A phenylalanine on a helix of CutR, an HTH-type transcriptional repressor from Bacillaceae, marks one end of the site considered here. From there the surface runs across leucine-rich loops to a more polar edge of histidines and asparagines. Against it sits a three-helix minibinder of 63 residues.

Target sequence: MLPINRQQHILKWLKEEGSLRISDISARFGVSEMTVYRDVNQLVQSNQVIKTAGGITLPVRTPQTDHMCSYCLKPVNQAHSVQLITVNQDIEQLCCAHCAFLRYADKTEEVSHLICRDFLLQTTVSAGSAYFVVNAELNLHCCQPQAIPFATLDHAERFQKGFGGAVCTFDQALEDMLQDRKKRCTCTKK

Starting binder: SPLEGLREILKEFSPEEQEEIYSNAKKRLQEAEEEGGEDDEDYKEFIYFLKALIMILEELQNQ

Here is the predicted structure of the unmutated complex.
């Protein structure tokens, strides 16, 4: 298979799956990881993919201003920002995990991935794999109720010991955010 | 009590993780101050948190 044909397949899979590991690409084509690295480097140079640890993801692309939250319309602070990637490869910026959960619930099956950052280490992580401290005593002045993301359960538990709150998976935090929205039970402009 | 809790958390991280948190906190503080964070009450509290984080990590390096 020619390199350009492999590269087109990589982009198709990435569009469908959101992220790919180098080892998975190597296995699917039956080629060495060195061959996959060459293909990936060409895609990076043409701005069609972004390298991550051990793999690749689609580049950030904003259909609107990239400094405004797609849910609450507040300016996005990079420290707390979450990126929502749709199945059509559109990218939305959210100012915090709270807005990301509610935007995810509003878009449902249109969402491919949510990408957030560990609060302390600032490493990027899929929200589906992250842990969240909800109702911590530290007020970040984000949208309330706030959720603070961590890459690992261990780090979330360490933070909770110091600042209180509850350690949640993605699904538990999503459920909490939806229940809180329902409890406010008023007709709103949103 | 939140500062005492923050010390307890930071002590549990490896020296390499502490250095990464420290480096990121200094970068985030510089960016926040350049954006005029002292004039925004919400942003001011986050800047205070970053300064506390940096101070504690520097203290831990001396222990």
């Amino acid at each position: 298979m020619l390199p350009i044909n492999r590269q087109q397949h990589i982009l198709k899979w990435l569009k469908e799956e959101g992220s790919l590991r180098i080892s998975d690409i190597s296995a699917r084509f039956g080629v060495s990881e060195m061959t996959v690295y060459r293909d990936v480097n060409q895609l990076v140079q043409s701005n069609q993919v972004i390298k991550t640890a051990g793999g690749i993801t689609l580049p950030v692309r904003t259909p609107q201003t990239d400094h405004m939250c797609s849910y609450c319309l507040k300016p996005v602070n990079q420290a707390h920002s979450v990126q929502l990637i749709t199945v059509n490869q559109d990218i939305e910026q959210l100012c915090c995990a709270h807005c990301a959960f509610l935007r995810y619930a509003d878009k449902t099956e249109e969402v491919s991935h949510l990408i957030c950052r560990d609060f302390l280490l600032q490493t990027t992580v899929s929200a589906g794999s992250a842990y969240f401290v909800v109702n911590a005593e530290l007020n970040l002045h984000c949208c309330q109720p706030q959720a603070i993301p961590f890459a690992t359960l261990d780090h979330a538990e360490r933070f909770q010991k110091g600042f209180g709150g509850a350690v949640c998976t993605f699904d538990q935090a999503l459920e909490d955010m939806l229940q809180d929205r329902k409890k406010r039970c008023t007709c709103t402009k949103k | 009590s939140p500062l005492e809790g923050l010390r307890e958390i930071l002590k549990e991280f490896s020296p390499e993780e502490q250095e990464e948190i420290y480096s990121n906190a200094k970068k985030r503080l510089q960016e926040a101050e350049e954006e005029g964070g002292e004039d925004d009450e919400d942003y001011k509290e986050f800047i205070y948190f970053l300064k506390a984080l940096i101070m504690i990590l520097e203290e831990l390096q001396n222990q």

All structures and binding outcomes here are computational predictions, and none has been measured. Each design edits the working design, the best so far. Residues numbered up to 63 below are the binder's; higher numbers are the target's.

## Design 1

Glu20Asp, Phe49Gln and Leu53Phe come together. In helix 3, Phe49 rests against target Phe119 and Leu138, while Glu20 and Leu53 only graze CutR. The design comes out far behind in the prediction, with no reliable placement. Putting a polar amide against that hydrophobic patch is the likeliest cause.

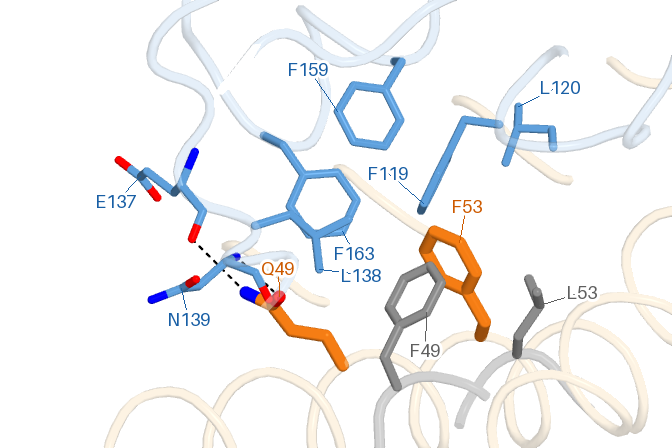
Phe49Gln and Leu53Phe near target Phe119, Leu120 and Leu138, with old side chains gray, new ones orange and target residues blue. Throughout, dashed lines are the polar contacts of just the one model drawn; the text follows the consensus of the predictions, so the two can differ.

## Design 2

Pro2Tyr and Asp42Leu change residues touching target Phe163 and His141, respectively. Ile9Asp replaces a helix 1 side chain nestled among Arg158, Phe159, Gly162 and Phe163. The modelled interface deteriorates sharply, leaving no convincing pose. Burying a carboxylate beside aromatic rings is probably costly.

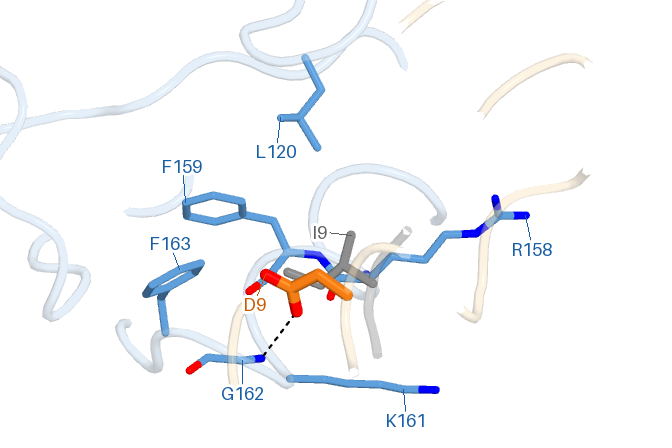
Ile9Asp among target Arg158, Phe159 and Phe163.

## Design 3

Ile9Gln alters the same spot, and Glu45Tyr replaces a hydrogen-bond partner of target His141. This pair falls far behind in the prediction, without a dependable pose. Even an uncharged polar group may suit position 9 poorly, though the tyrosine could share the blame.

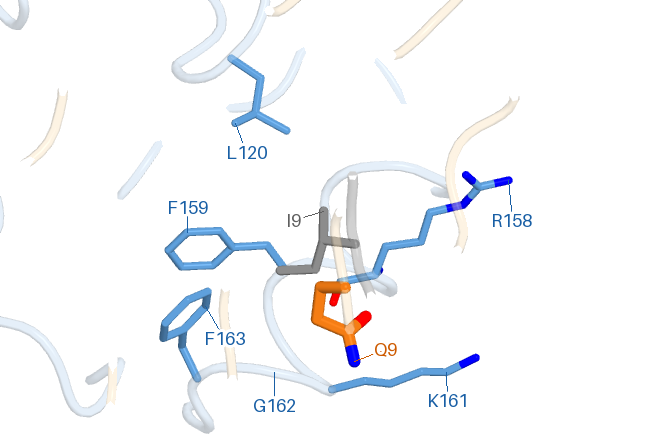
Ile9Gln beside target Phe159, Gly162 and Phe163.

## Design 4

Leu6Glu changes a residue lying on target Phe163, and Glu17Asp shortens one that brushes Leu121 and His155. The modelled interface deteriorates badly. No trustworthy pose emerges, but trading leucine for a charge against an aromatic ring looks the more disruptive edit.

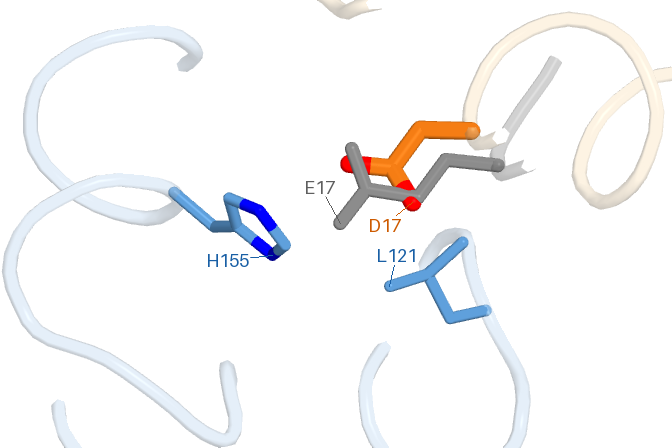
Glu17Asp near target Leu121 and His155.

## Design 5

The edits are Glu12Tyr and Phe46Ile. Glu12, in a loop, hydrogen-bonds through its backbone to target Arg158; Phe46 lies against Ala79 and His80. The prediction puts this design behind. Tyr12 hydrogen-bonds to Asp154 and contacts His155 and Arg158, but Ile46 hardly reaches the target, and binder Tyr43 loses its bond to Asn77. The lost aromatic packing may outweigh the tyrosine's gains.

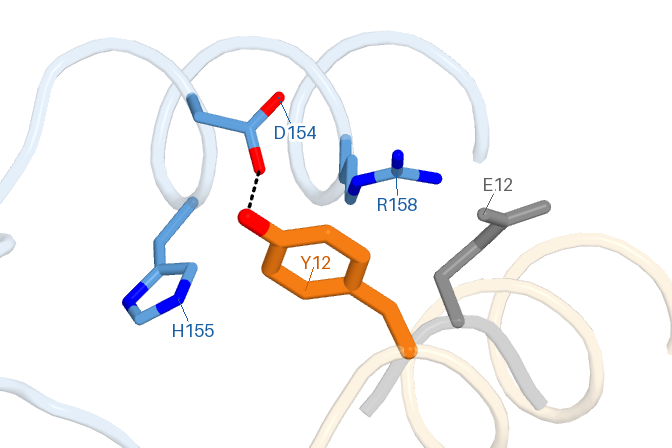
Glu12Tyr with target Asp154, His155 and Arg158.

## Design 6

Leu6Gln and Asp42Lys replace contacts with target Phe163 and His141, respectively. The design comes out behind in the prediction, and its placement is uncertain. As in design 4, position 6 seems to prefer a hydrophobic side chain, although neither design isolates it.

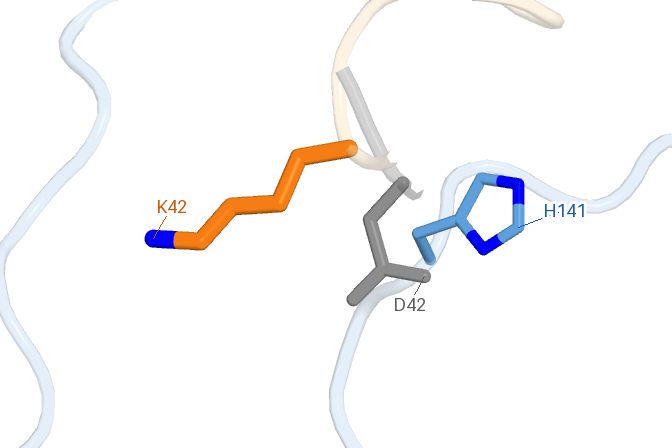
Asp42Lys beside target His141.

## Design 7

Ile9Phe enlarges the residue facing the target helix. Arg28Gly removes a helix 2 side chain that touches target Gln122 and hydrogen-bonds to the Phe119 backbone. The prediction is about level, so the starting binder remains the working design. Phe9 meets Leu120, Arg158 and Phe159, while Gly28 makes no lasting contact. A new salt bridge from binder Asp42 to Lys74 may help offset the loss.

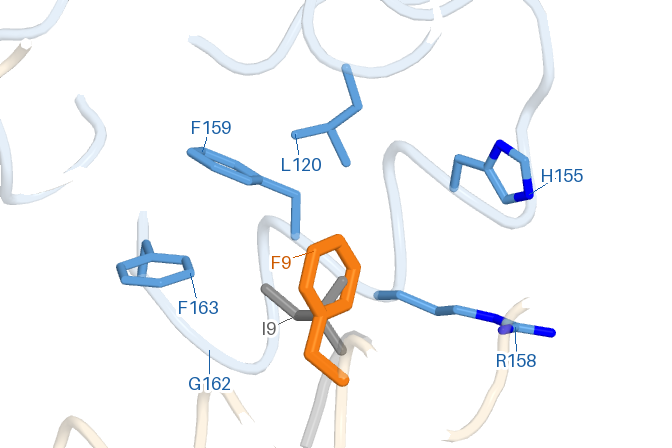
Ile9Phe among target Leu120, Arg158 and Phe159.

## Design 8

Ile9Glu, again facing target Phe159, comes with Glu17Ser and Asn24Ser. Glu17 is peripheral, but Asn24 hydrogen-bonds to the backbone of target Leu121 and touches Gln122. The modelled interface deteriorates severely, with no credible pose. Charge at position 9 is again the leading suspect.

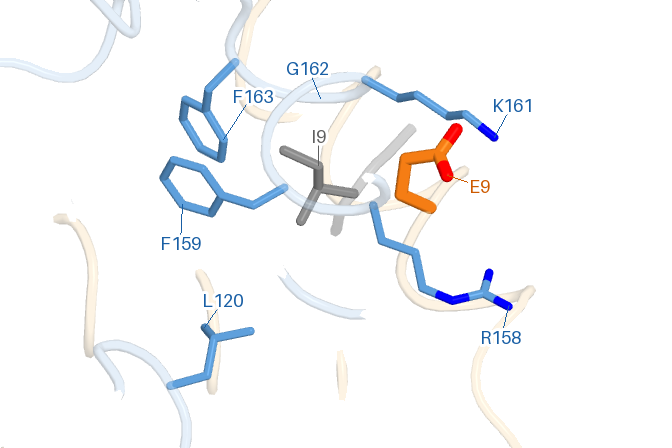
Ile9Glu near target Arg158, Phe159 and Phe163.

## Design 9

Ile9Phe returns against the target helix, now with Glu20Trp and Glu45Asp. Glu20 skims target Leu121 and Thr123, and Glu45 bonds to His141. The combination lands far behind in the prediction and cannot be placed reliably. Since design 7 tolerates Phe9, suspicion falls on the bulky tryptophan, the shortened acid or the combination.

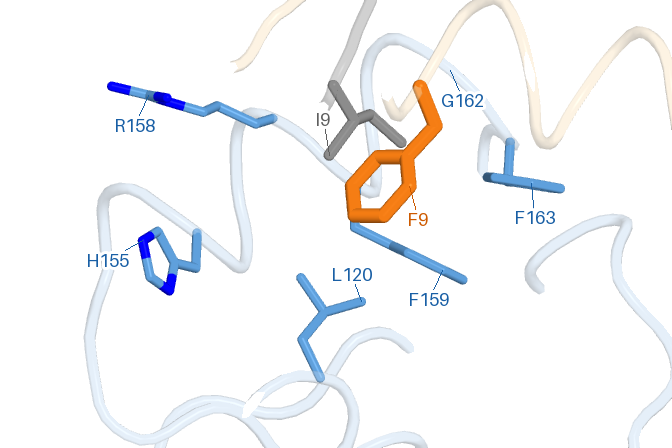
Ile9Phe with target Leu120, Phe159 and Phe163.

## Design 10

Ile9Lys, Phe49Tyr and Leu53Asn add polarity where the binder meets the target helix, covers Phe119 and Leu138, and brushes Leu120, respectively. A large deterioration of the modelled interface follows. With no firm pose, the cost of burying polar groups is only a plausible explanation.

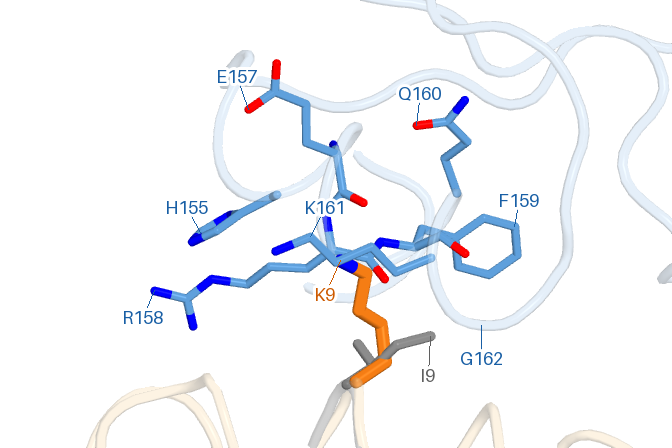
Ile9Lys, laid onto the working design's pose, near target Arg158, Phe159 and Gly162.

## Design 11

Glu12Pro changes the loop residue on target Arg158, and Arg28Tyr replaces the arginine reaching Phe119 and Gln122. This comes out ahead in the prediction and becomes the working design. Pro12 still touches Arg158, without the hydrogen bond. Tyr28 lies against Gln78, Ala79 and Gln122, hydrogen-bonding to the last, and binder Phe13 gains Leu121. Broader packing by the ring, a stiffer loop or both could be responsible.

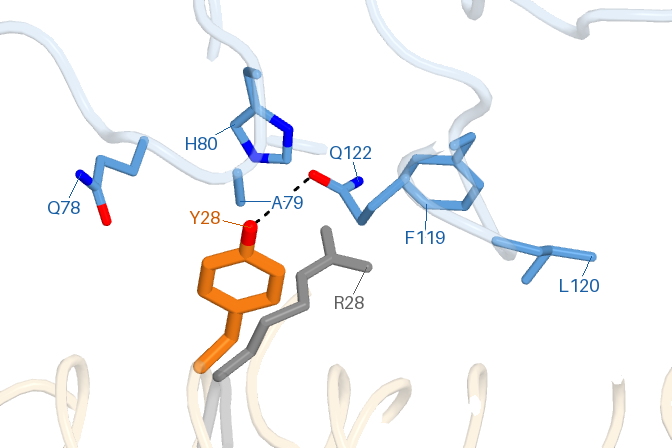
Arg28Tyr among target Gln78, Ala79 and Gln122.

## Design 12

Ile9Trp enlarges the residue on the target helix, while Phe13Thr removes a ring touching target Leu120, Leu121 and His155. The modelled interface deteriorates greatly, and no clear pose remains. Tryptophan may be too large, or threonine too small and polar to cover the leucines.

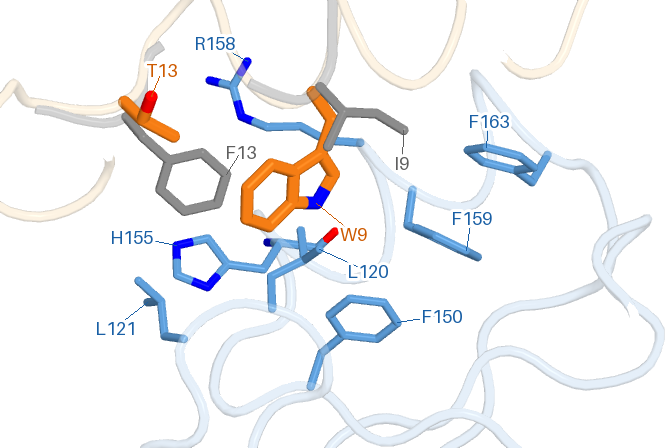
Ile9Trp and Phe13Thr, laid onto the working design's pose, near target Leu120, Leu121, His155 and Phe159.

## Design 13

Glu20Ile, Glu31Arg and Asp42Gln replace acids: the glutamates graze target Leu121 and Gln78, respectively, and Asp42 leans on His141. In the prediction, the result trails far behind. Ile20 settles on Leu121 and Gln42 keeps His141, while binder Tyr28 loses Gln78. These modest contact changes do not explain so large a drop.

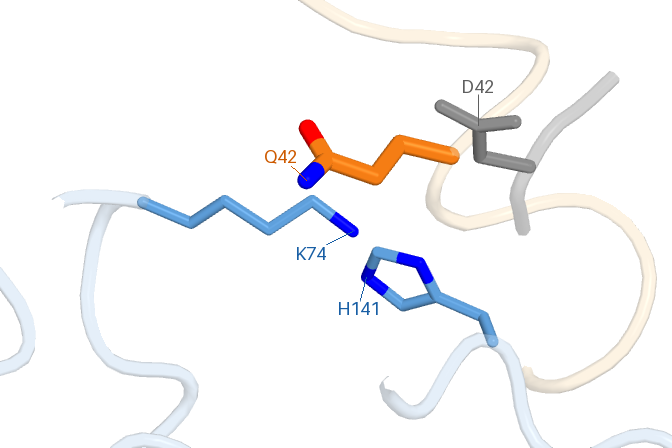
Asp42Gln with target Lys74 and His141.

## Design 14

Tyr28Met, Ala32Phe and Glu45Asn come next. Tyr28 contacts target Gln78, Ala79 and Gln122, Ala32 has no steady partner, and Glu45 now sits against Leu138 and Asn139. The modelled interface improves greatly, and all three edits enter the working design.

Met28 lies on Ala79 and Phe119, and Phe32, a helical turn along, reaches Asn77, His80 and His141. Asn45 lets go of the target, while binder Asn24 gains a hydrogen bond to the Leu120 backbone and Asp42 one to Asn139. The ring plausibly fills space that alanine cannot, with flexible methionine fitting alongside, but no edit is tested alone.

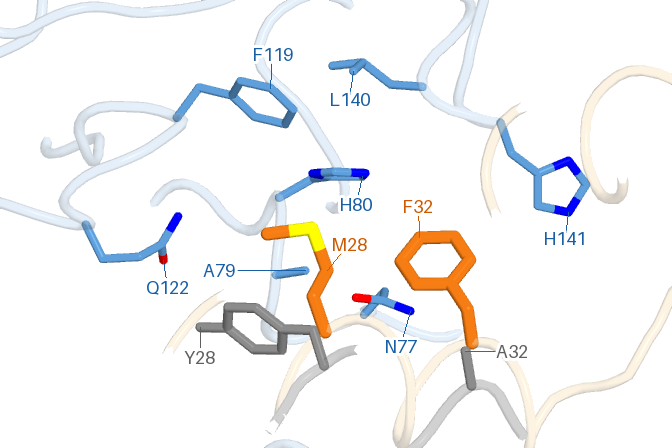
Tyr28Met and Ala32Phe among target Asn77, Ala79, His80, Phe119 and His141.

## Design 15

Pro12Thr replaces the proline against target Arg158; Glu34Asp and Gly37Leu change residues without steady contacts. The design comes out behind in the prediction. Thr12 restores the backbone bond to Arg158 and Leu37 grazes Asn77, but binder Phe13 and Glu17 lose Leu121, and Asn24 its bond to Leu120. Proline may help hold the neighbouring residues over those leucines.

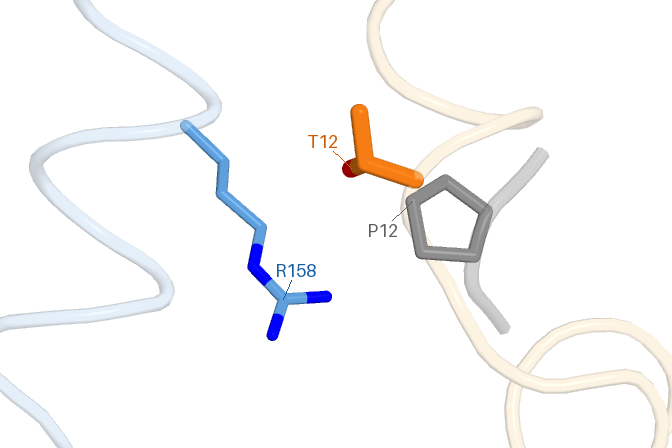
Pro12Thr beside target Arg158.

## Design 16

Glu34Asp, off the interface, is paired with Asp40His, at a loop position just brushing target His141. The modelled interface deteriorates. Neither new residue holds a contact, yet binder Met28 loses Phe119, Phe32 loses His141 and Asn24 its bond to Leu120. Aspartate, a poorer helix former shared with design 15, might unsettle the end of helix 2.

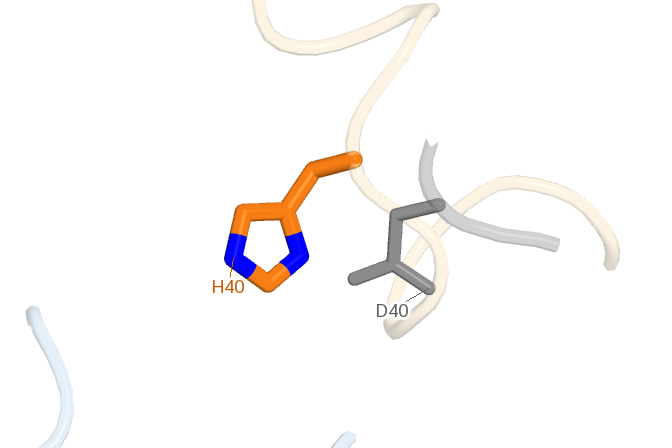
Asp40His, with the old binder laid onto the new pose and no target residue near enough to draw.

## Design 17

Ile9Phe joins Asn24Ser and Gly37Leu. Ile9 sits on the target helix, Asn24 bonds to the backbones of Leu120 and Leu121, and Gly37 has no steady partner. The prediction is essentially unchanged, and the working design stays. The pose shifts: Phe9 adds Leu120, Ser24 keeps the Leu120 bond and Leu37 meets Pro75 and Asn77, but binder Phe13 leaves both leucines. Gains and losses apparently cancel.

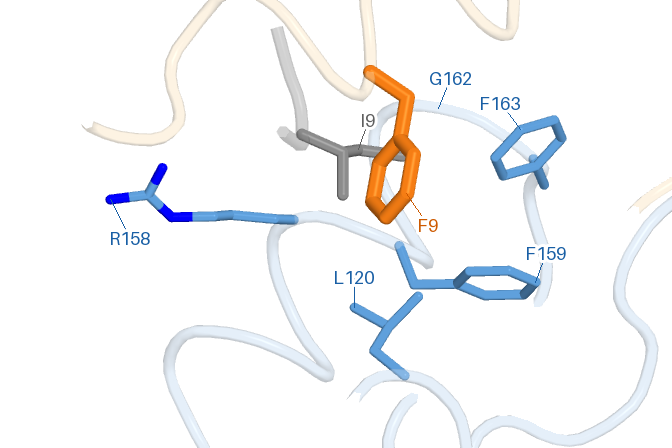
Ile9Phe among target Leu120, Arg158, Phe159 and Phe163.

## What the predictions favor

Design 14 is the best overall, far ahead of the start in the prediction and with a confidently modelled interface. It carries Glu12Pro, Arg28Met, Ala32Phe and Glu45Asn.

Final binder: SPLEGLREILKPFSPEEQEEIYSNAKKMLQEFEEEGGEDDEDYKNFIYFLKALIMILEELQNQ

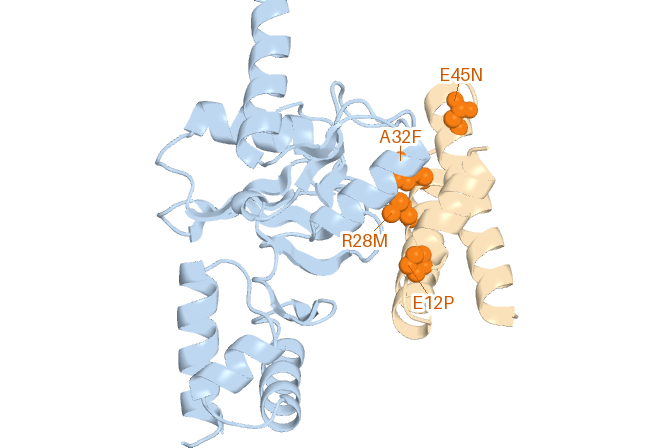
The final complex, with the target pale blue, the binder pale orange and side chains that differ from the start as orange spheres.

The predictions favor a broad hydrophobic face, although grouped edits make each position's role an inference. Binder Leu6 and Ile9 cover the target helix around Phe163, with phenylalanine tolerated at position 9 in some combinations. Phe13 and Ile21 cover Leu120 and Leu121, while the rings of Phe46 and Phe49 meet Phe119 and Leu138. The favored design extends this face with flexible Met28 and aromatic Phe32, and keeps proline at position 12.

Polar side chains fit where they find partners: Asn24 at the backbone of target Leu120 and Leu121, Glu31 at that of Gln78 and Ala79, Glu35 at Asn77 and Asp42 at Asn139. The predictions argue against polar or charged residues at positions 6, 9 and 49, against removing the rings at 13 and 46, and tentatively against aspartate at 34. New contacts at the rim seem to offer little when the central packing loosens in exchange.